# A minibinder on the helical face of a GIY-YIG domain

The binder covers a surface of a GIY-YIG domain-containing protein from Xenopus laevis that comprises a helix, a neighbouring strand with its loops, and the end of the chain. All structures and outcomes here are computed predictions, untested by experiment.

Target sequence: MYRCKGCAQCRYVLTGPVFDHPHRDQKYQIRGYNTCDTNFAVYMLVCPCGLVYVGETTQKVKDRFSQHRSTIHTGNRSLSVSRHCLEQGHTSDELKFRVIQHVPPLKRGGDRALALKRAEVKWIDRLGTLSPQGLNRDFDLHLFL

Starting binder, 80 residues: HNHYYDDYYDDYSEEGLRFFRDLERLLRRYRRLPSASEAEIRRAYRRLKRRYAHASPSATRTGDFLFRAFMRYLRRLRAQ

Computed backbone of the complex, before any changes:
């Protein structure tokens, strides 16, 4: 992932073409050119303690990341990431992010948002980010509500 | 060393997406049916998997993970 160099979230970007599995000695290649402006993305949030959250966005990842930082700054304890950061004393400035997969428009058409949701679930499983090993909650399945 | 390639294409296959859509519909239905037993829900999921078993093994793995997370969620919801 690369910085767009034109937004307030650039300083929080974890740059580079690869990323590490949070629990194993395994690397993943990030396909394509992704920046703070990438939309329809599966993204990773990295806490200073090393715990990881996997999320998805149809909006620009910089806007979604700004929302995550806002929940920490305002003291919102109802969401998994902000609750963890507040409990551990992590500030909104210590949270970092990267895009791990962009979901392009589908060649045969179809539900791009559904493909994005499936990709998120696949990465949560693959990276082992459900609590307590990561920051994702199994009962907070917004896909079904 | 990278193991991302083959799973990446399965995310966009027509059959993989149909399986995930049908799974999402099945889970949403049973979330609304508090009288449905866990055994009934598991039978419905097994039937869905058989329908798609030859189309996408990777999609089946992702579906199993999501289904297990849903069953944990449903148990907590019913315990409230």
């Amino acid at each position: 992932m690369y910085r767009c160099k034109g937004c307030a979230q650039c300083r929080y970007v974890l740059t580079g073409p690869v990323f590490d599995h949070p629990h194993r000695d395994q690397k993943y290649q990030i396909r394509g050119y992704n920046t703070c402006d990438t939309n329809f993305a599966v993204y990773m949030l990295v806490c200073p303690c090393g715990l990881v959250y996997v999320g998805e966005t149809t909006q620009k990842v910089k806007d979604r990341f700004s929302q995550h930082r806002s929940t920490i700054h305002t003291g919102n304890r109802s969401l998994s990431v902000s609750r963890h950061c507040l409990e551990q004393g992590h500030t909104s400035d210590e949270l970092k992010f990267r895009v791990i997969q962009h979901v392009p428009p589908l060649k045969r058409g179809g539900d791009r948002a559904l493909a994005l949701k499936r990709a998120e679930v696949k990465w949560i499983d693959r990276l082992g980010t459900l609590s307590p090993q990561g920051l994702n909650r199994d009962f907070d399945l917004h896909l079904f509500l | 060393h990278n193991h991302y390639y083959d799973d990446y294409y399965d995310d966009y296959s027509e059959e993989g997406l149909r399986f995930f859509r049908d799974l999402e519909r099945l889970l949403r239905r049973y979330r609304r049916l508090p009288s449905a037993s866990e055994a009934e829900i598991r039978r419905a999921y097994r039937r869905l998997k058989r329908r798609y078993a030859h189309a996408s093994p990777s999609a089946t793995r992702t579906g199993d993970f999501l289904f297990r997370a849903f069953m944990r969620y449903l148990r907590r919801l019913r315990a409230q």

Each trial makes replacements in the best binder so far, called the reference. Residues belong to the binder unless assigned to the target.

## The face of the target helix

What does F65R do to recognition of the target?

Prediction: recognition suffers greatly. F65, on binder helix 4, packs against target V121, I124, D125 and L130. With arginine, the model cannot place the binder reliably. Although the target aspartate offers an opposite charge, this mostly nonpolar patch probably suits a ring better.

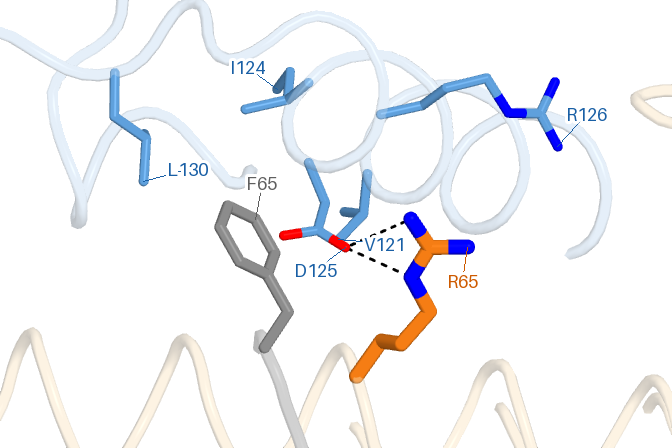
F65R near target V121, I124, D125 and L130, with the old side chain gray, the new one orange and target residues blue. In every panel, a dashed line is a polar contact in that particular model; only those that persist from model to model count as bonds in the text.

Does L17V make binding stronger or weaker?

Prediction: much weaker. L17, on helix 2, rests against target A115, and the variant has no dependable bound arrangement. Valine is also hydrophobic, but it may be too short to fill this space.

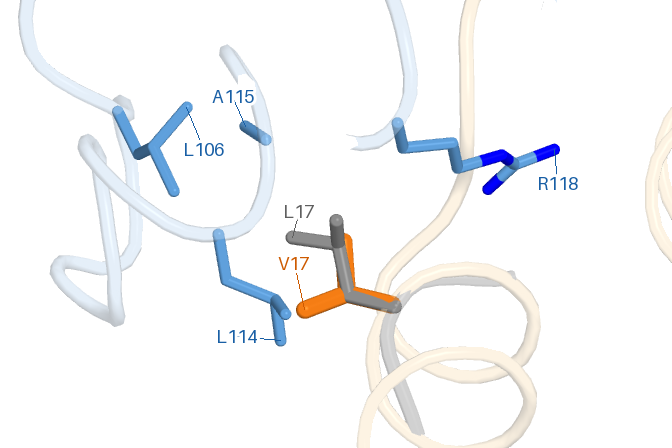
L17V, laid onto the reference pose, near target L106, L114, A115 and R118.

## The target's tail and the start of its helix

Suppose we introduce L27V/F70W. Does binding drop?

Prediction: yes, sharply. Neither L27 on helix 2 nor F70 on helix 4 has a steady target contact. V27 now meets target F144 and W70 grazes target L145, but the binder shifts. Y8 gains contacts, while D10 loses its hydrogen bond to target R118 and Y12 loses its bond to the target H102 backbone. New contacts can evidently cost established ones, though we cannot say which replacement is responsible.

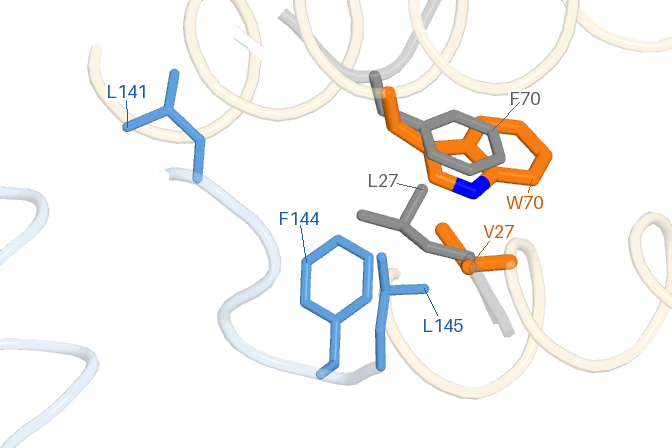
L27V/F70W near target L141, F144 and L145.

What is the net effect of L27E on binding?

Prediction: a large loss. No convincing complex emerges, although L27 had no steady target contact to lose. Perhaps a charge is poorly tolerated beside the target's nonpolar tail, or the leucine supports the binder's own fold.

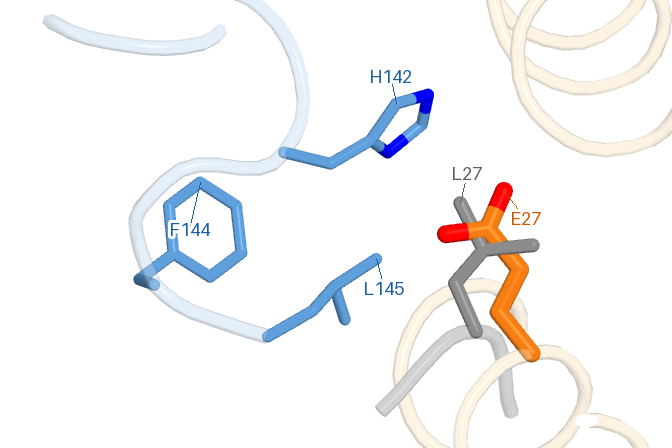
L27E near target H142, F144 and L145.

Is R21I/A59M likely to harm binding?

Prediction: yes, it is harmful. On helix 2, I21 packs against target L114 as arginine did, and on helix 4, M59 only brushes target R118, as alanine did. R61 gains a salt bridge to target D125, but the D10 and Y12 hydrogen bonds to target R118 and H102 disappear. The replaced residues' own contacts do not explain the decline.

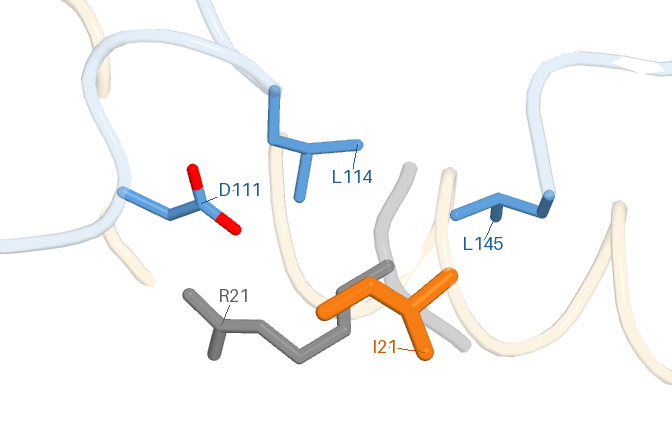
R21I/A59M, showing position 21 near target D111, L114 and L145.

## Binder helices 4 and 1

Would G63A/Y73L compromise the binder's hold?

Prediction: no, the hold tightens. Both sit on helix 4. Position 63 makes no steady target contact before or after, though alanine generally stabilises a helix relative to glycine. L73 keeps tyrosine's packing on target F139 and adds target H142. Elsewhere, R61 pairs with target D125 and Y4 leaves target R31. Either replacement could be helping, and both enter the reference.

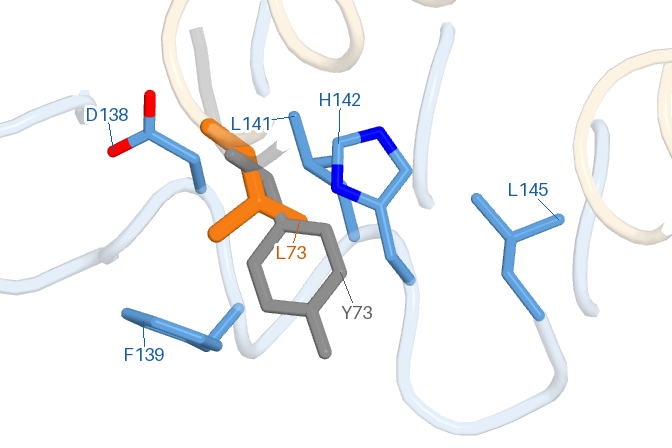
G63A/Y73L, showing position 73 near target D138, F139 and H142.

How does D11Q/F70E affect recognition?

Prediction: recognition suffers badly. D11, on helix 1, forms salt bridges with target R118 and K122 and hydrogen-bonds to target Q101. In this reference, F70 packs on target H142. The variant cannot be positioned with confidence. Neutral glutamine cannot form salt bridges, and glutamate is a poor stand-in for a ring, so either could be at fault.

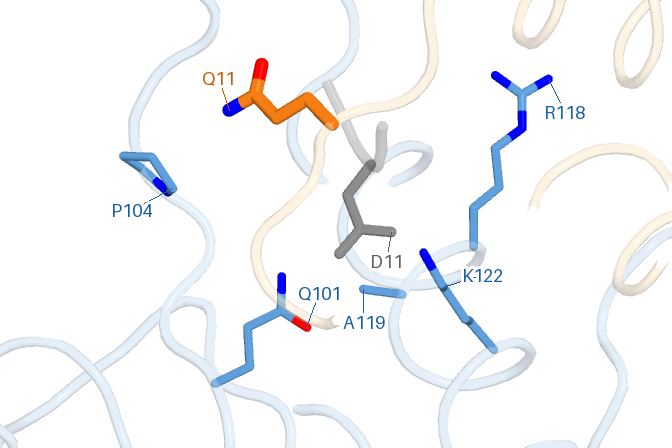
D11Q/F70E, showing position 11 near target Q101, R118 and K122.

Stronger or weaker: which describes binding with R61E?

Prediction: weaker. R61, on helix 4, pairs with target D125, though it also lies near the positive target R126. Glutamate scarcely reaches the aspartate, and D7 loses its salt bridge to target R126. Despite new contacts from Y8 and D10, the result suggests that complementing target D125 matters more than relieving repulsion from the target arginine.

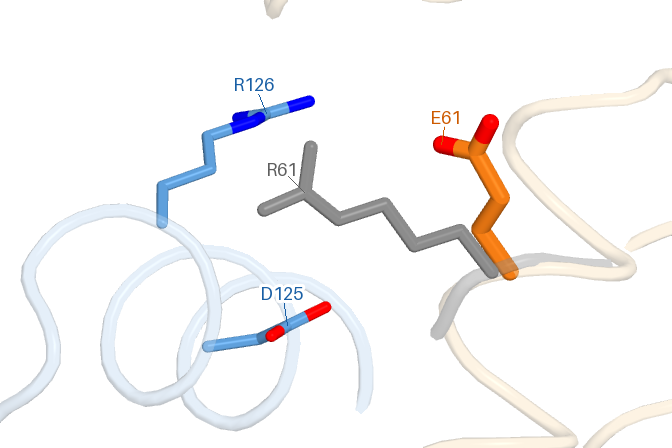
R61E near target D125 and R126.

Assume we make Y8M/F65R. Does binding fall?

Prediction: yes, steeply, with no reliable placement of the binder. Y8, on helix 1, packs on target R31 and Q101 and hydrogen-bonds to the target Q29 backbone, using a hydroxyl that methionine lacks. F65 again gives up its nonpolar patch. Since F65R alone was already very damaging, we learn little about Y8M.

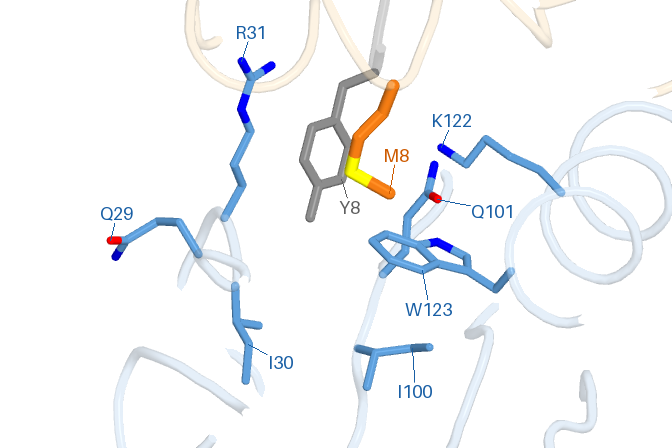
Y8M/F65R, showing position 8 laid onto the reference pose near target Q29, R31 and Q101.

What is the net result of R61H/R72Y for binding?

Prediction: a large loss. Histidine reduces the salt bridge with target D125 to a hydrogen bond. R72, also on helix 4, lightly touches target L130 and D138, whereas tyrosine finds no steady partner. D11 also loses its salt bridge to target R118. Removing positive charge near target aspartates is a plausible cause, but the replacements cannot be separated.

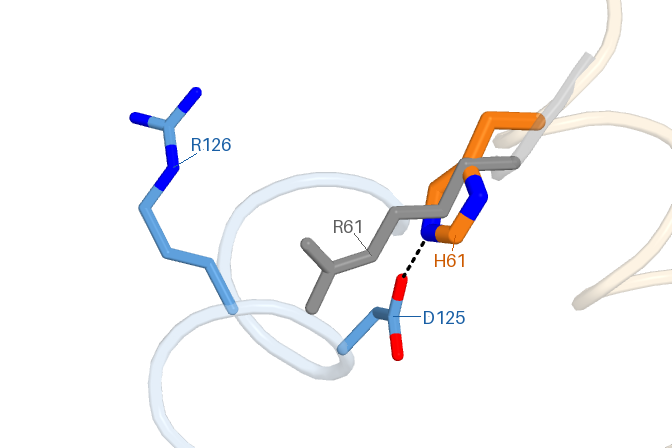
R61H/R72Y, showing position 61 near target D125 and R126.

## Binder helix 2 and the loop beyond it

Is L33E likely to be harmful to binding?

Prediction: no, it is about neutral. This loop position has no steady target contact with either side chain, which probably explains its tolerance of charge. F65 loses contact with target L141 at no evident cost. The reference keeps leucine.

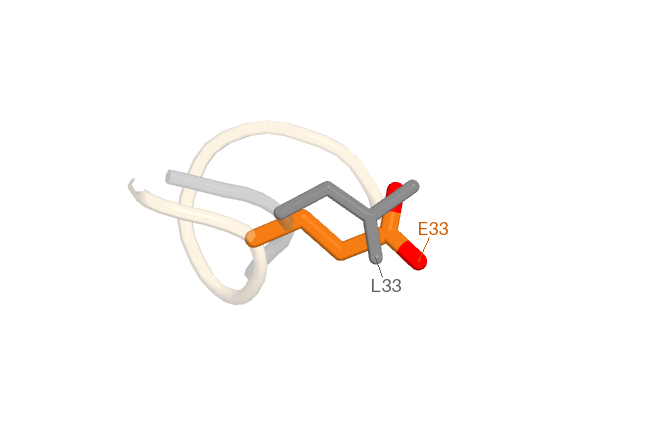
L33E, with no target residue close enough to be drawn.

Would R21V loosen the hold on the target?

Prediction: yes, considerably. Valine still packs on target L114, and E14 gains packing on target R108, but F20 loses target V121. Like isoleucine earlier, valine is uncharged and branches near the backbone, which helices tend to disfavour. Arginine's length, charge or helix preference may therefore matter.

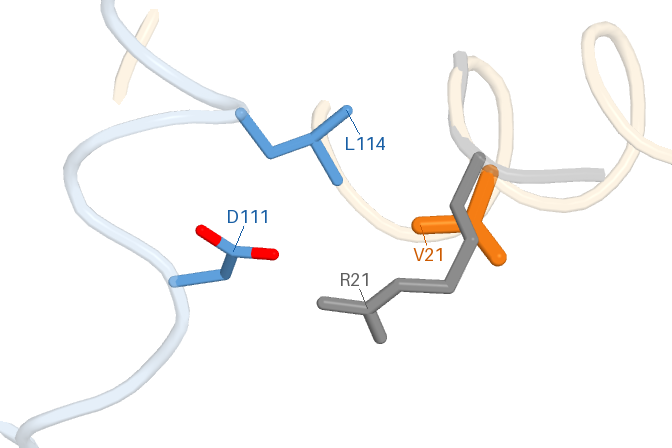
R21V near target D111 and L114.

What happens to recognition with L27M?

Prediction: it looks essentially the same. In this reference, L27 packs on target L145, and methionine gives up that contact without apparent penalty. Set beside L27E, this suggests that a sizeable nonpolar side chain matters more than the contact itself. Leucine stays.

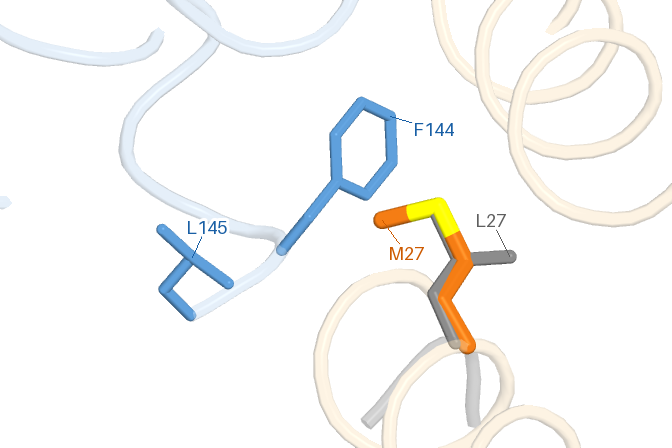
L27M near target F144 and L145.

Is binding stronger or weaker with E24L?

Prediction: stronger. E24 forms a salt bridge with target K117, while leucine merely brushes target L114, so the contacts alone do not explain the gain. Possibly the salt bridge fails to repay the cost of shielding glutamate from water near nonpolar target residues. E24L joins G63A/Y73L in the reference.

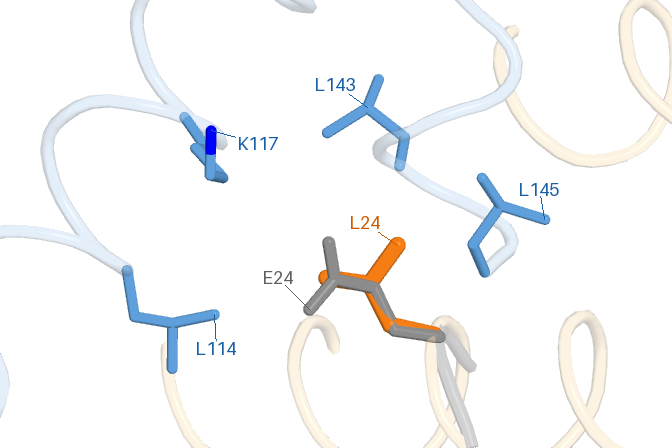
E24L near target L114, K117, L143 and L145.

## Contacts from the outer helices

If we introduce D10S/L73E, does binding drop?

Prediction: yes, it drops. On helix 1, the D10 backbone hydrogen-bonds to target R118, whereas serine only grazes target K122. L73, which here just touches target D138, becomes a glutamate that packs on target F139. D11 and Y12 lose hydrogen bonds to target Q101 and H102. Removing negative charge near basic target residues, or adding it near an acidic one, could each contribute.

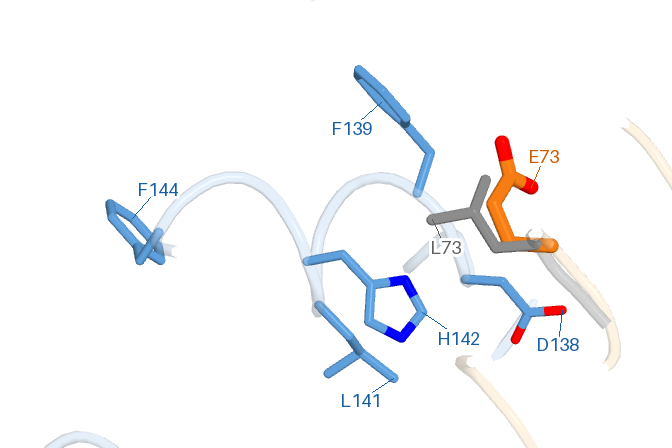
D10S/L73E, showing position 73 near target D138, F139 and H142.

On balance, what does L66I/R72M do to binding?

Prediction: it causes a large loss. On helix 4, isoleucine keeps leucine's contact with target F144, but methionine forfeits the salt bridge that R72 now makes with target D138. D11 and Y12 lose their hydrogen bonds to target Q101 and H102, and E14 its salt bridge to target R108. The missing charge is a suspect, as is isoleucine's different shape.

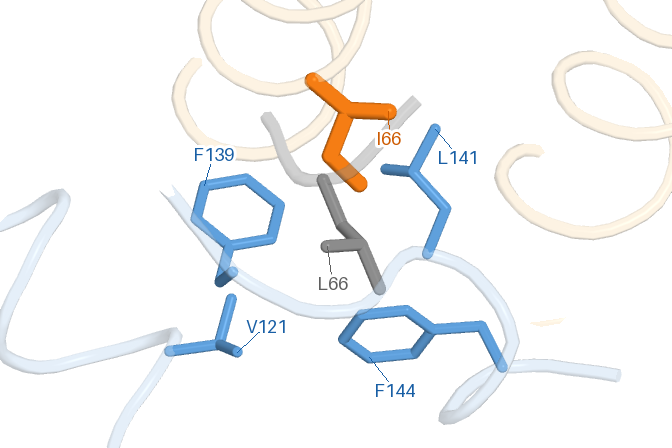
L66I/R72M, showing position 66 near target V121, F139, L141 and F144.

## The whole interface

The best design overall carries E24L/G63A/Y73L. It is predicted to bind far better than the starting binder, with a confidently modelled interface.

Final binder: HNHYYDDYYDDYSEEGLRFFRDLLRLLRRYRRLPSASEAEIRRAYRRLKRRYAHASPSATRTADFLFRAFMRLLRRLRAQ

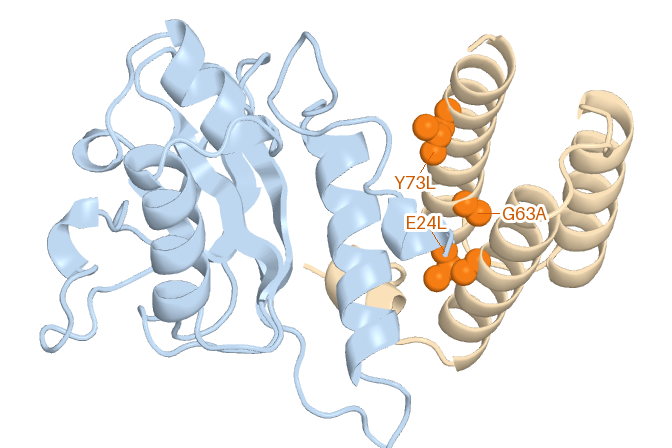
The final complex, with the target pale blue, the binder pale orange and side chains that differ from the start as orange spheres.

The predictions favour a nonpolar centre: F65 on target V121, I124 and L130, L17 on target L114 and A115, F20 along the same target helix, and L66 on target F144. Leucine is preferred to glutamate at 24, leucine or methionine suits 27, and A63 with L73 is favoured as a pair.

Around this centre, they favour complementary charges. D7, D11 and E14 meet target R126, K122 and R108, while R61 and R72 meet target D125 and D138. Y8 and Y12 cover the target strand around Q101, with Y12 bonding to its backbone. Of these positions, only 61 was tested alone.

They argue against arginine at 65, glutamate at 27 or 61, and valine at 17 or 21. They also counsel caution about trading the hydrogen bonds of helix 1 for new contacts elsewhere.